Researcher: A phenylalanine beside a tyrosine, near the start of the target chain, is the most distinctive residue of this site. The target is a DUF6293 domain-containing protein, and the binder is a helical minibinder of 69 residues.

The target sequence is: MGKKKLIKYFLREKPSMMLVRLRDKSKPRYPSIIAKEVDCTYAHTVRVLQELEKHGLITFEKKGRRKIIRLTKEGQEIADSLLKLINLLEK

The starting binder is: QLKLYKKLKKLSYKTVAQNIAKLRDDDDVDDDEIRRKIEIIADFLGNHMAKMNGNEKQAASFLKIFISQ

Predicted starting complex, target first:
Amino acid sequence: MGKKKLIKYFLREKPSMMLVRLRDKSKPRYPSIIAKEVDCTYAHTVRVLQELEKHGLITFEKKGRRKIIRLTKEGQEIADSLLKLINLLEK
Amino acid sequence: QLKLYKKLKKLSYKTVAQNIAKLRDDDDVDDDEIRRKIEIIADFLGNHMAKMNGNEKQAASFLKIFISQ
Repeated sequence: MGKKKLIKYFLREKPSMMLVRLRDKSKPRYPSIIAKEVDCTYAHTVRVLQELEKHGLITFEKKGRRKIIRLTKEGQEIADSLLKLINLLEK
Repeated sequence: QLKLYKKLKKLSYKTVAQNIAKLRDDDDVDDDEIRRKIEIIADFLGNHMAKMNGNEKQAASFLKIFISQ
């Protein structure tokens, strides 16, 4: 039996998943990749990422023509906490 | 720390109460499950933010960015 996804009534899903996906450091994180992983338009993804930067949770680093997204120390702490919260809510 | 915990817990209940009003159009919602999830969120926010030495800016950012209105 599938569980109803009540989590959207507590958490804003797209910003939450975008920050959680940035925890994956096995490869460079670009806005286009994040948009694809969370099934979001590129424009909306950039808007959310800019909001995260404004609040000190990520930085953008130029690498050639592209910008790599990196979590700040604060962003890492929140991303870890957010993943833990998501897991608790889905039990 | 206690003041921050109580404030975050109160905010979590207010936010969920608003979303419960939206859910009442859906008969499949289990009220006990909703209450349990509210308690999980409130306890998590209170404990987590208290451990972060009462960093209100970080708590406010978390609530504004990630918590449903």

How do they meet?

Modeller: Every structure and outcome here is computed, and none rests on a binding measurement. The binder's first helix lies by that aromatic pair, target Tyr9 and Phe10. Its second runs along target Ser81, Leu85 and Leu89, and its third reaches target Arg12 and His55. Each design is compared with the reference, meaning the best one so far.

Researcher: What does I41V do in the second helix?

Modeller: It is predicted to boost binding, and this design becomes the reference. Valine touches target Phe10 and Leu89 just as isoleucine does, while binder Lys37 loses contact with target Leu6. The smaller side chain may fit more comfortably, but the contacts do not explain the gain.

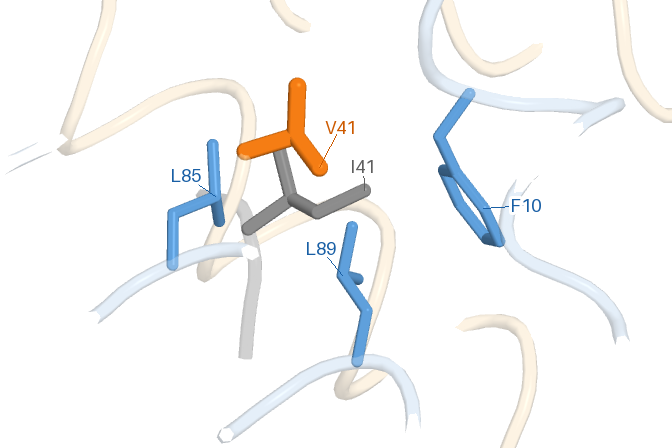
Mutation I41V beside target Phe10, Leu85 and Leu89, with the old side chain gray, the new one orange and target residues blue. Each close-up shows one of several predicted models, with close polar atoms joined by dashes; the text goes by what most predictions agree on, which may be fewer bonds.

Researcher: And the same exchange in the first helix, I20V?

Modeller: This too is predicted to boost binding, so the reference now carries both valines. Either side chain rests against target Tyr9 and Phe10. With the partners unchanged, a better fit against those rings is only an inference.

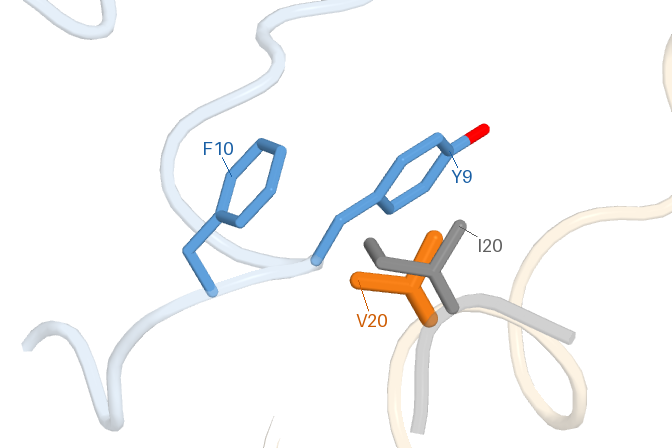
Mutation I20V beside target Tyr9 and Phe10.

Researcher: What about I65M, in the third helix?

Modeller: Predicted binding is about the same, and the reference keeps Ile65. Methionine preserves the backbone hydrogen bond to target Arg12 and the contacts with target Glu51, Leu52 and His55. Either sizeable nonpolar side chain seems to serve.

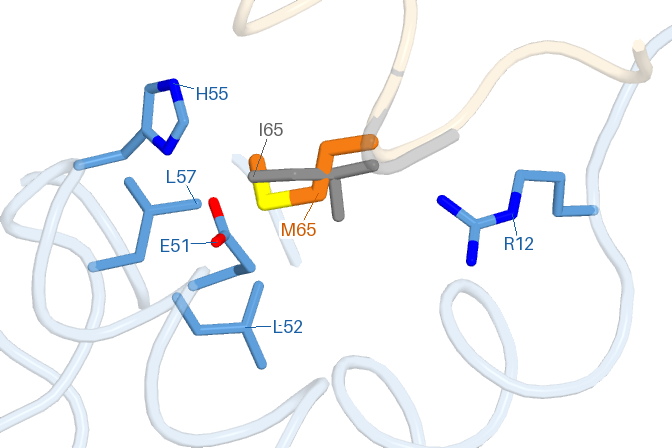
Mutation I65M with target Arg12, Glu51, Leu52, His55 and Leu57.

Researcher: How does H48M fare in the second helix?

Modeller: The mutation is predicted to diminish binding and is dropped. Binder His48 lies against target Ile78 and Ser81 and hydrogen bonds to the serine, whereas methionine finds no lasting partner. Binder Ile40, Phe44 and Met52 also lose contacts. A ring that offers both packing and a polar group probably suits this partly polar patch better.

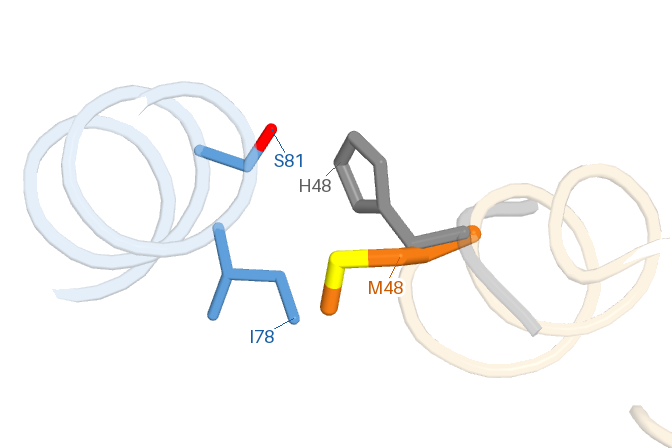
Mutation H48M near target Ile78 and Ser81, with the old binder laid onto the new pose.

Researcher: And I38E, earlier in that helix?

Modeller: Glutamate is predicted to diminish binding, so Ile38 stays. The isoleucine sits against target Phe10, which glutamate only grazes, and binder Val20 loses target Tyr9. A charged group is probably a poor replacement for hydrocarbon beside that ring.

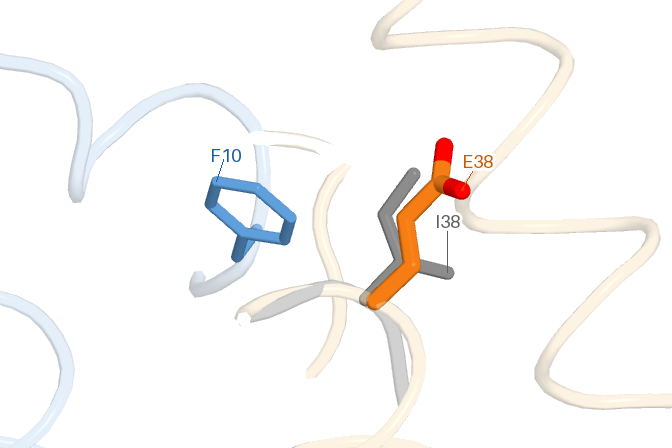
Mutation I38E beside target Phe10.

Researcher: What happens with N19Y and V20L together in the first helix?

Modeller: The pair is predicted to diminish binding sharply, and neither is kept. Binder Tyr19 reaches target Tyr9, where the reference's Asn19 has no stable contact. Binder Leu20, however, gives up valine's hold on target Tyr9 and Phe10. That loss may outweigh the new contact, though the two effects cannot be separated.

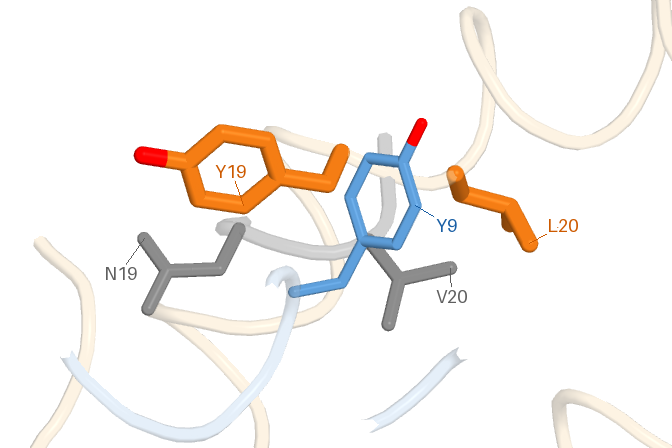
Mutations V20L and N19Y near target Tyr9, with the old binder laid onto the new pose.

Researcher: What comes of K37Q, in the second helix?

Modeller: It is predicted to diminish binding greatly, and the reference stands. Binder Lys37 lies along target Phe10 and Leu89 and hydrogen bonds to the backbone of target Leu89 and Lys91. Glutamine touches target Leu6 and Leu89 but loses the ring contact and those bonds. Lysine's length and positive tip plausibly suit the exposed carbonyls where the target's helix ends.

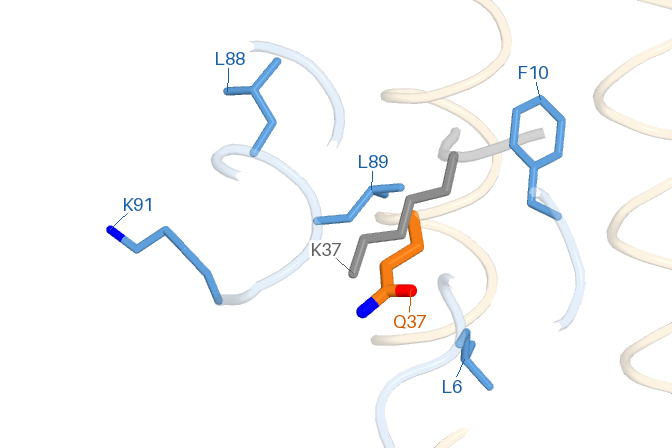
Mutation K37Q with target Leu6, Phe10, Leu88, Leu89 and Lys91.

Researcher: Suppose V20I is paired with S61D, in the third helix?

Modeller: Together they are predicted to diminish binding steeply, so both are set aside. Binder Ile20 keeps target Phe10 but loses Tyr9. Binder Asp61 touches target His55 without the hydrogen bond that serine makes, and binder Phe62 loses its backbone bond to the same histidine. Isoleucine already ranks below valine at position 20, so aspartate's share of the cost is uncertain.

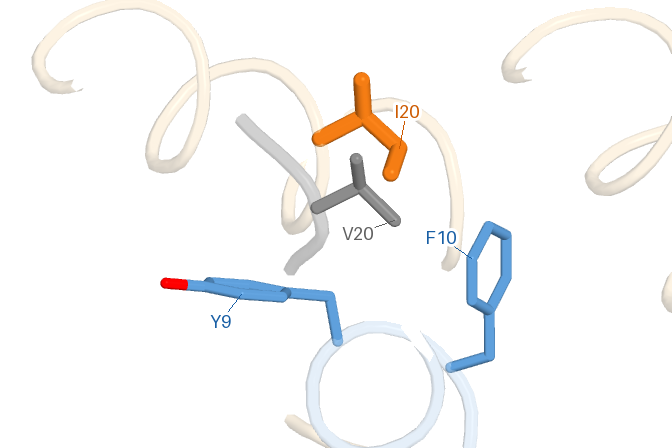
Mutation V20I beside target Tyr9 and Phe10.

Researcher: What about R24I, in the loop after the first helix, with E33N in the second?

Modeller: This combination is predicted to diminish binding by a large margin and is not carried forward. Binder Ile24 settles against target Tyr9, which arginine only brushes, while binder Val20 loses that ring. Binder Glu33 skims target Leu6 and Lys91, and asparagine skims only the lysine. These modest shifts do not explain so large an effect.

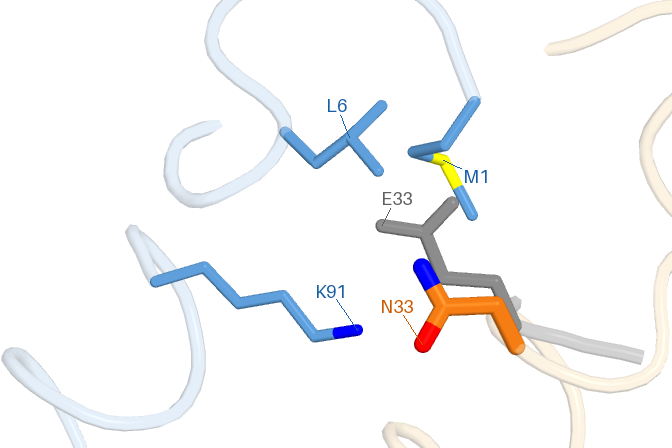
Mutation E33N with target Met1, Leu6 and Lys91.

Researcher: And V20I with I38P?

Modeller: They are predicted to diminish binding severely, leaving the reference unchanged. In the reference, binder Val20 meets target Tyr9 and Phe10, and binder Ile38 also meets that phenylalanine. The new design cannot be placed reliably, so its contacts are unknown. Proline lacks a backbone amide hydrogen and may disrupt the second helix, but its effect is not isolated.

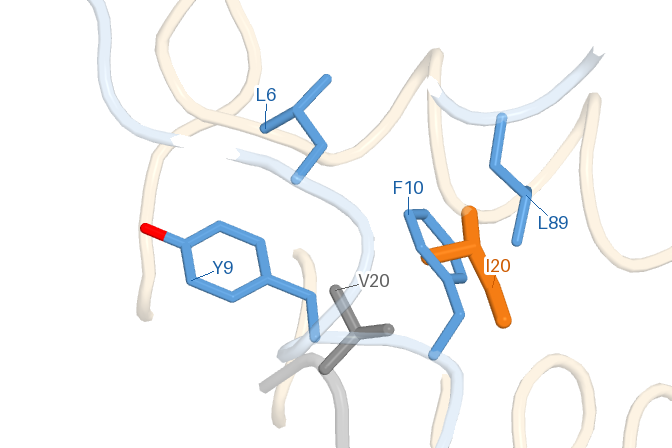
Mutation V20I near target Leu6, Tyr9, Phe10 and Leu89, with the variant laid onto the earlier design's pose.

Researcher: What does F44R do, midway along the second helix?

Modeller: Arginine is predicted to diminish binding greatly and is rejected. Binder Phe44 spans target Ile78, Ser81, Leu82 and Leu85, whereas arginine makes only glancing contact with target Glu77, Ile78 and Ser81. Binder Val20 and Lys37 also lose target Phe10. A charge seems ill suited to this largely nonpolar surface.

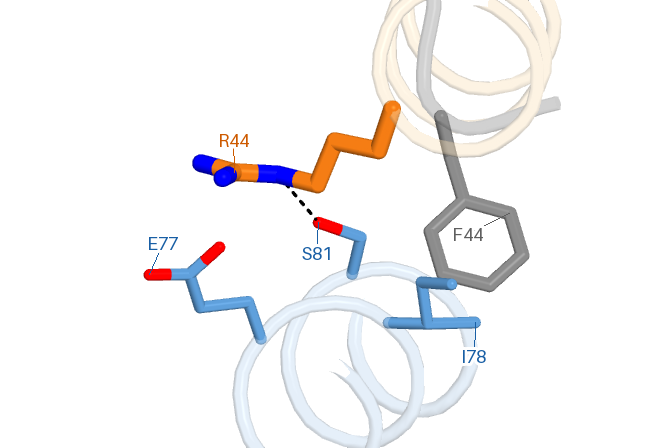
Mutation F44R near target Glu77, Ile78 and Ser81, with the old binder laid onto the new pose.

Researcher: How about D31E, early in the second helix, combined with I65T?

Modeller: The two are predicted to diminish binding, and neither is adopted. Binder position 31 has no persistent target contact either way. Binder Thr65 keeps the backbone bond to target Arg12 and hydrogen bonds to target His55, but loses isoleucine's packing against target Glu51, Leu52 and His55. Binder Ser61 and Phe62 lose their own bonds to that histidine. The new bond probably fails to repay these losses, although D31E may contribute.

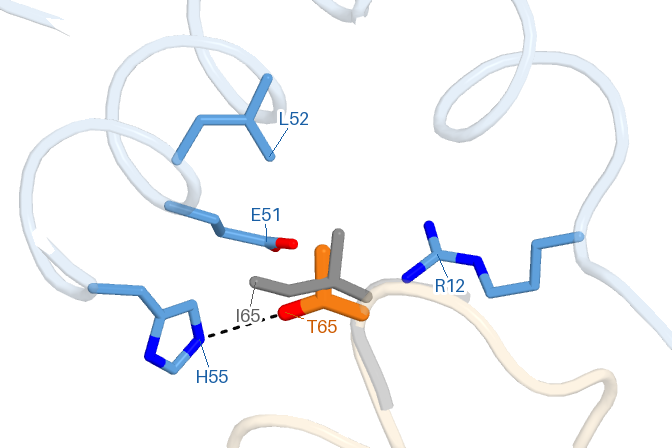
Mutation I65T with target Arg12, Glu51, Leu52 and His55.

Researcher: What is the result of F44L?

Modeller: Leucine is predicted to diminish binding sharply, so Phe44 remains. In place of the ring's broad contact, leucine just brushes target Leu85 and Leu88, and binder Lys37 comes away from target Phe10 and Leu89. Taken with the arginine design, this suggests that the position needs a large, flat side chain as well as a nonpolar one.

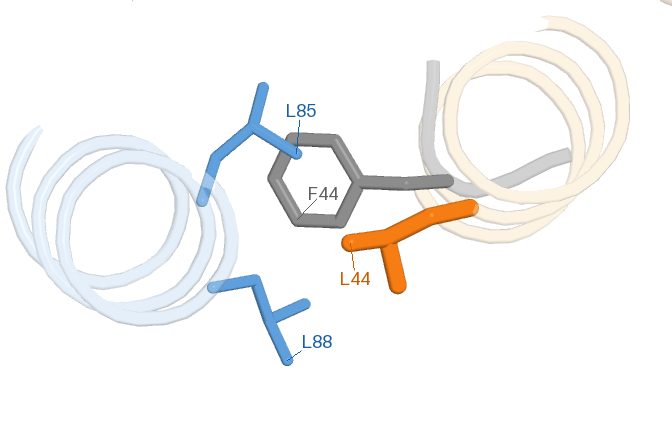
Mutation F44L near target Leu85 and Leu88, with the old binder laid onto the new pose.

Researcher: And I67Y, in the binder's tail?

Modeller: That mutation is predicted to diminish binding strongly and is discarded. Both side chains only graze target Phe10, Leu11 and Arg12, so the local contacts offer no explanation. Elsewhere, binder Ser61 and Phe62 lose their hydrogen bonds to target His55, perhaps because the bulkier residue shifts the third helix.

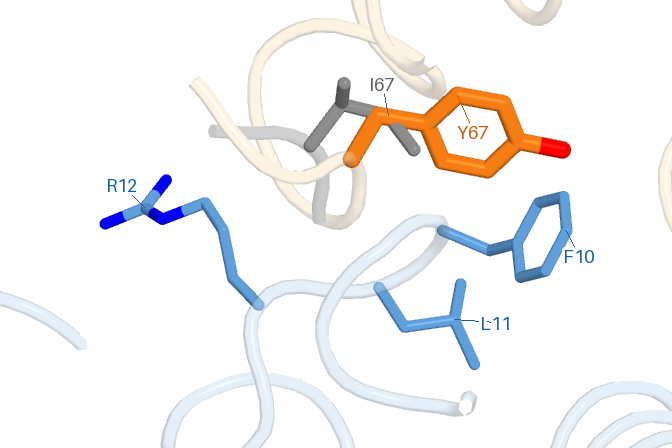
Mutation I67Y with target Phe10, Leu11 and Arg12.

Researcher: What about G54M, in the loop before the third helix?

Modeller: Methionine is predicted to boost binding, making this design the reference. It lightly touches target His55, where glycine has no regular partner, and binder Asn19 gains a hydrogen bond to the backbone of target Tyr9. Yet binder His48 loses its bond to target Ser81, and binder Ile40 and Met52 loosen from target Leu85 and His55 respectively. These mixed changes leave the gain unexplained.

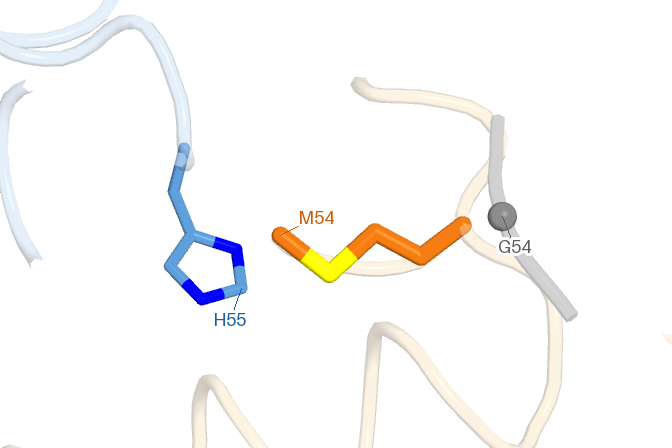
Mutation G54M beside target His55.

Researcher: How do I40L in the second helix and K64S in the third fare together?

Modeller: They are predicted to boost binding, and both join the reference. Binder Leu40 rests against target Leu88, whereas isoleucine only skims target Leu85 and Leu88. Binder Ser64 keeps lysine's backbone bond to target Arg12. Binder Phe44 regains target Ile78 and binder His48 regains its bond to target Ser81, while binder Phe66 loses target Ser16. The second helix may sit better, but neither mutation can take the credit alone.

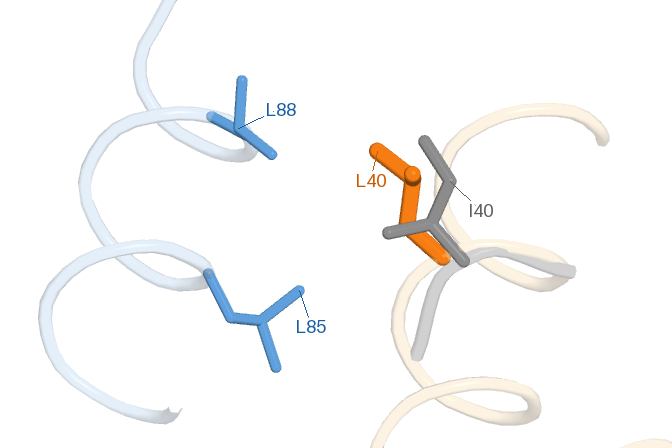
Mutation I40L beside target Leu85 and Leu88.

Researcher: Which design is best overall?

Modeller: The one carrying I20V, I40L, I41V, G54M and K64S. Together these are predicted to boost binding greatly over the start, and the interface is modelled with confidence.

Its sequence is: QLKLYKKLKKLSYKTVAQNVAKLRDDDDVDDDEIRRKIELVADFLGNHMAKMNMNEKQAASFLSIFISQ

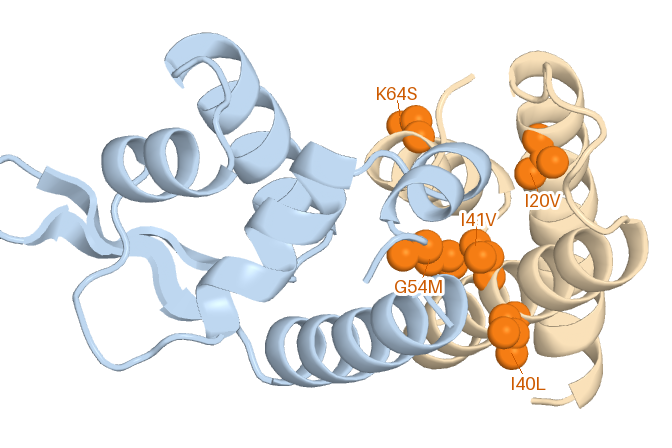
The whole final complex, with the target pale blue, the binder pale orange and side chains that differ from the start as orange spheres.

Researcher: So what does this target want from a binder?

Modeller: The predictions favor nonpolar cover around target Phe10, with compact valines at binder positions 20 and 41 and isoleucine at 38. Along the target's last helix, they favor binder Lys37 reaching the backbone, a broad aromatic ring at 44 and histidine at 48. Near target Arg12 and His55, they favor keeping the third helix's hydrogen bonds, with isoleucine or methionine at binder position 65. Binder Met54 is also favored, as are Leu40 and Ser64 as a pair.

On the binder, they argue against glutamate at 38, glutamine at 37, arginine or leucine at 44, methionine at 48 and tyrosine at 67. Leucine at 20, proline at 38 and threonine at 65 also look unfavorable, though each appears only alongside another mutation.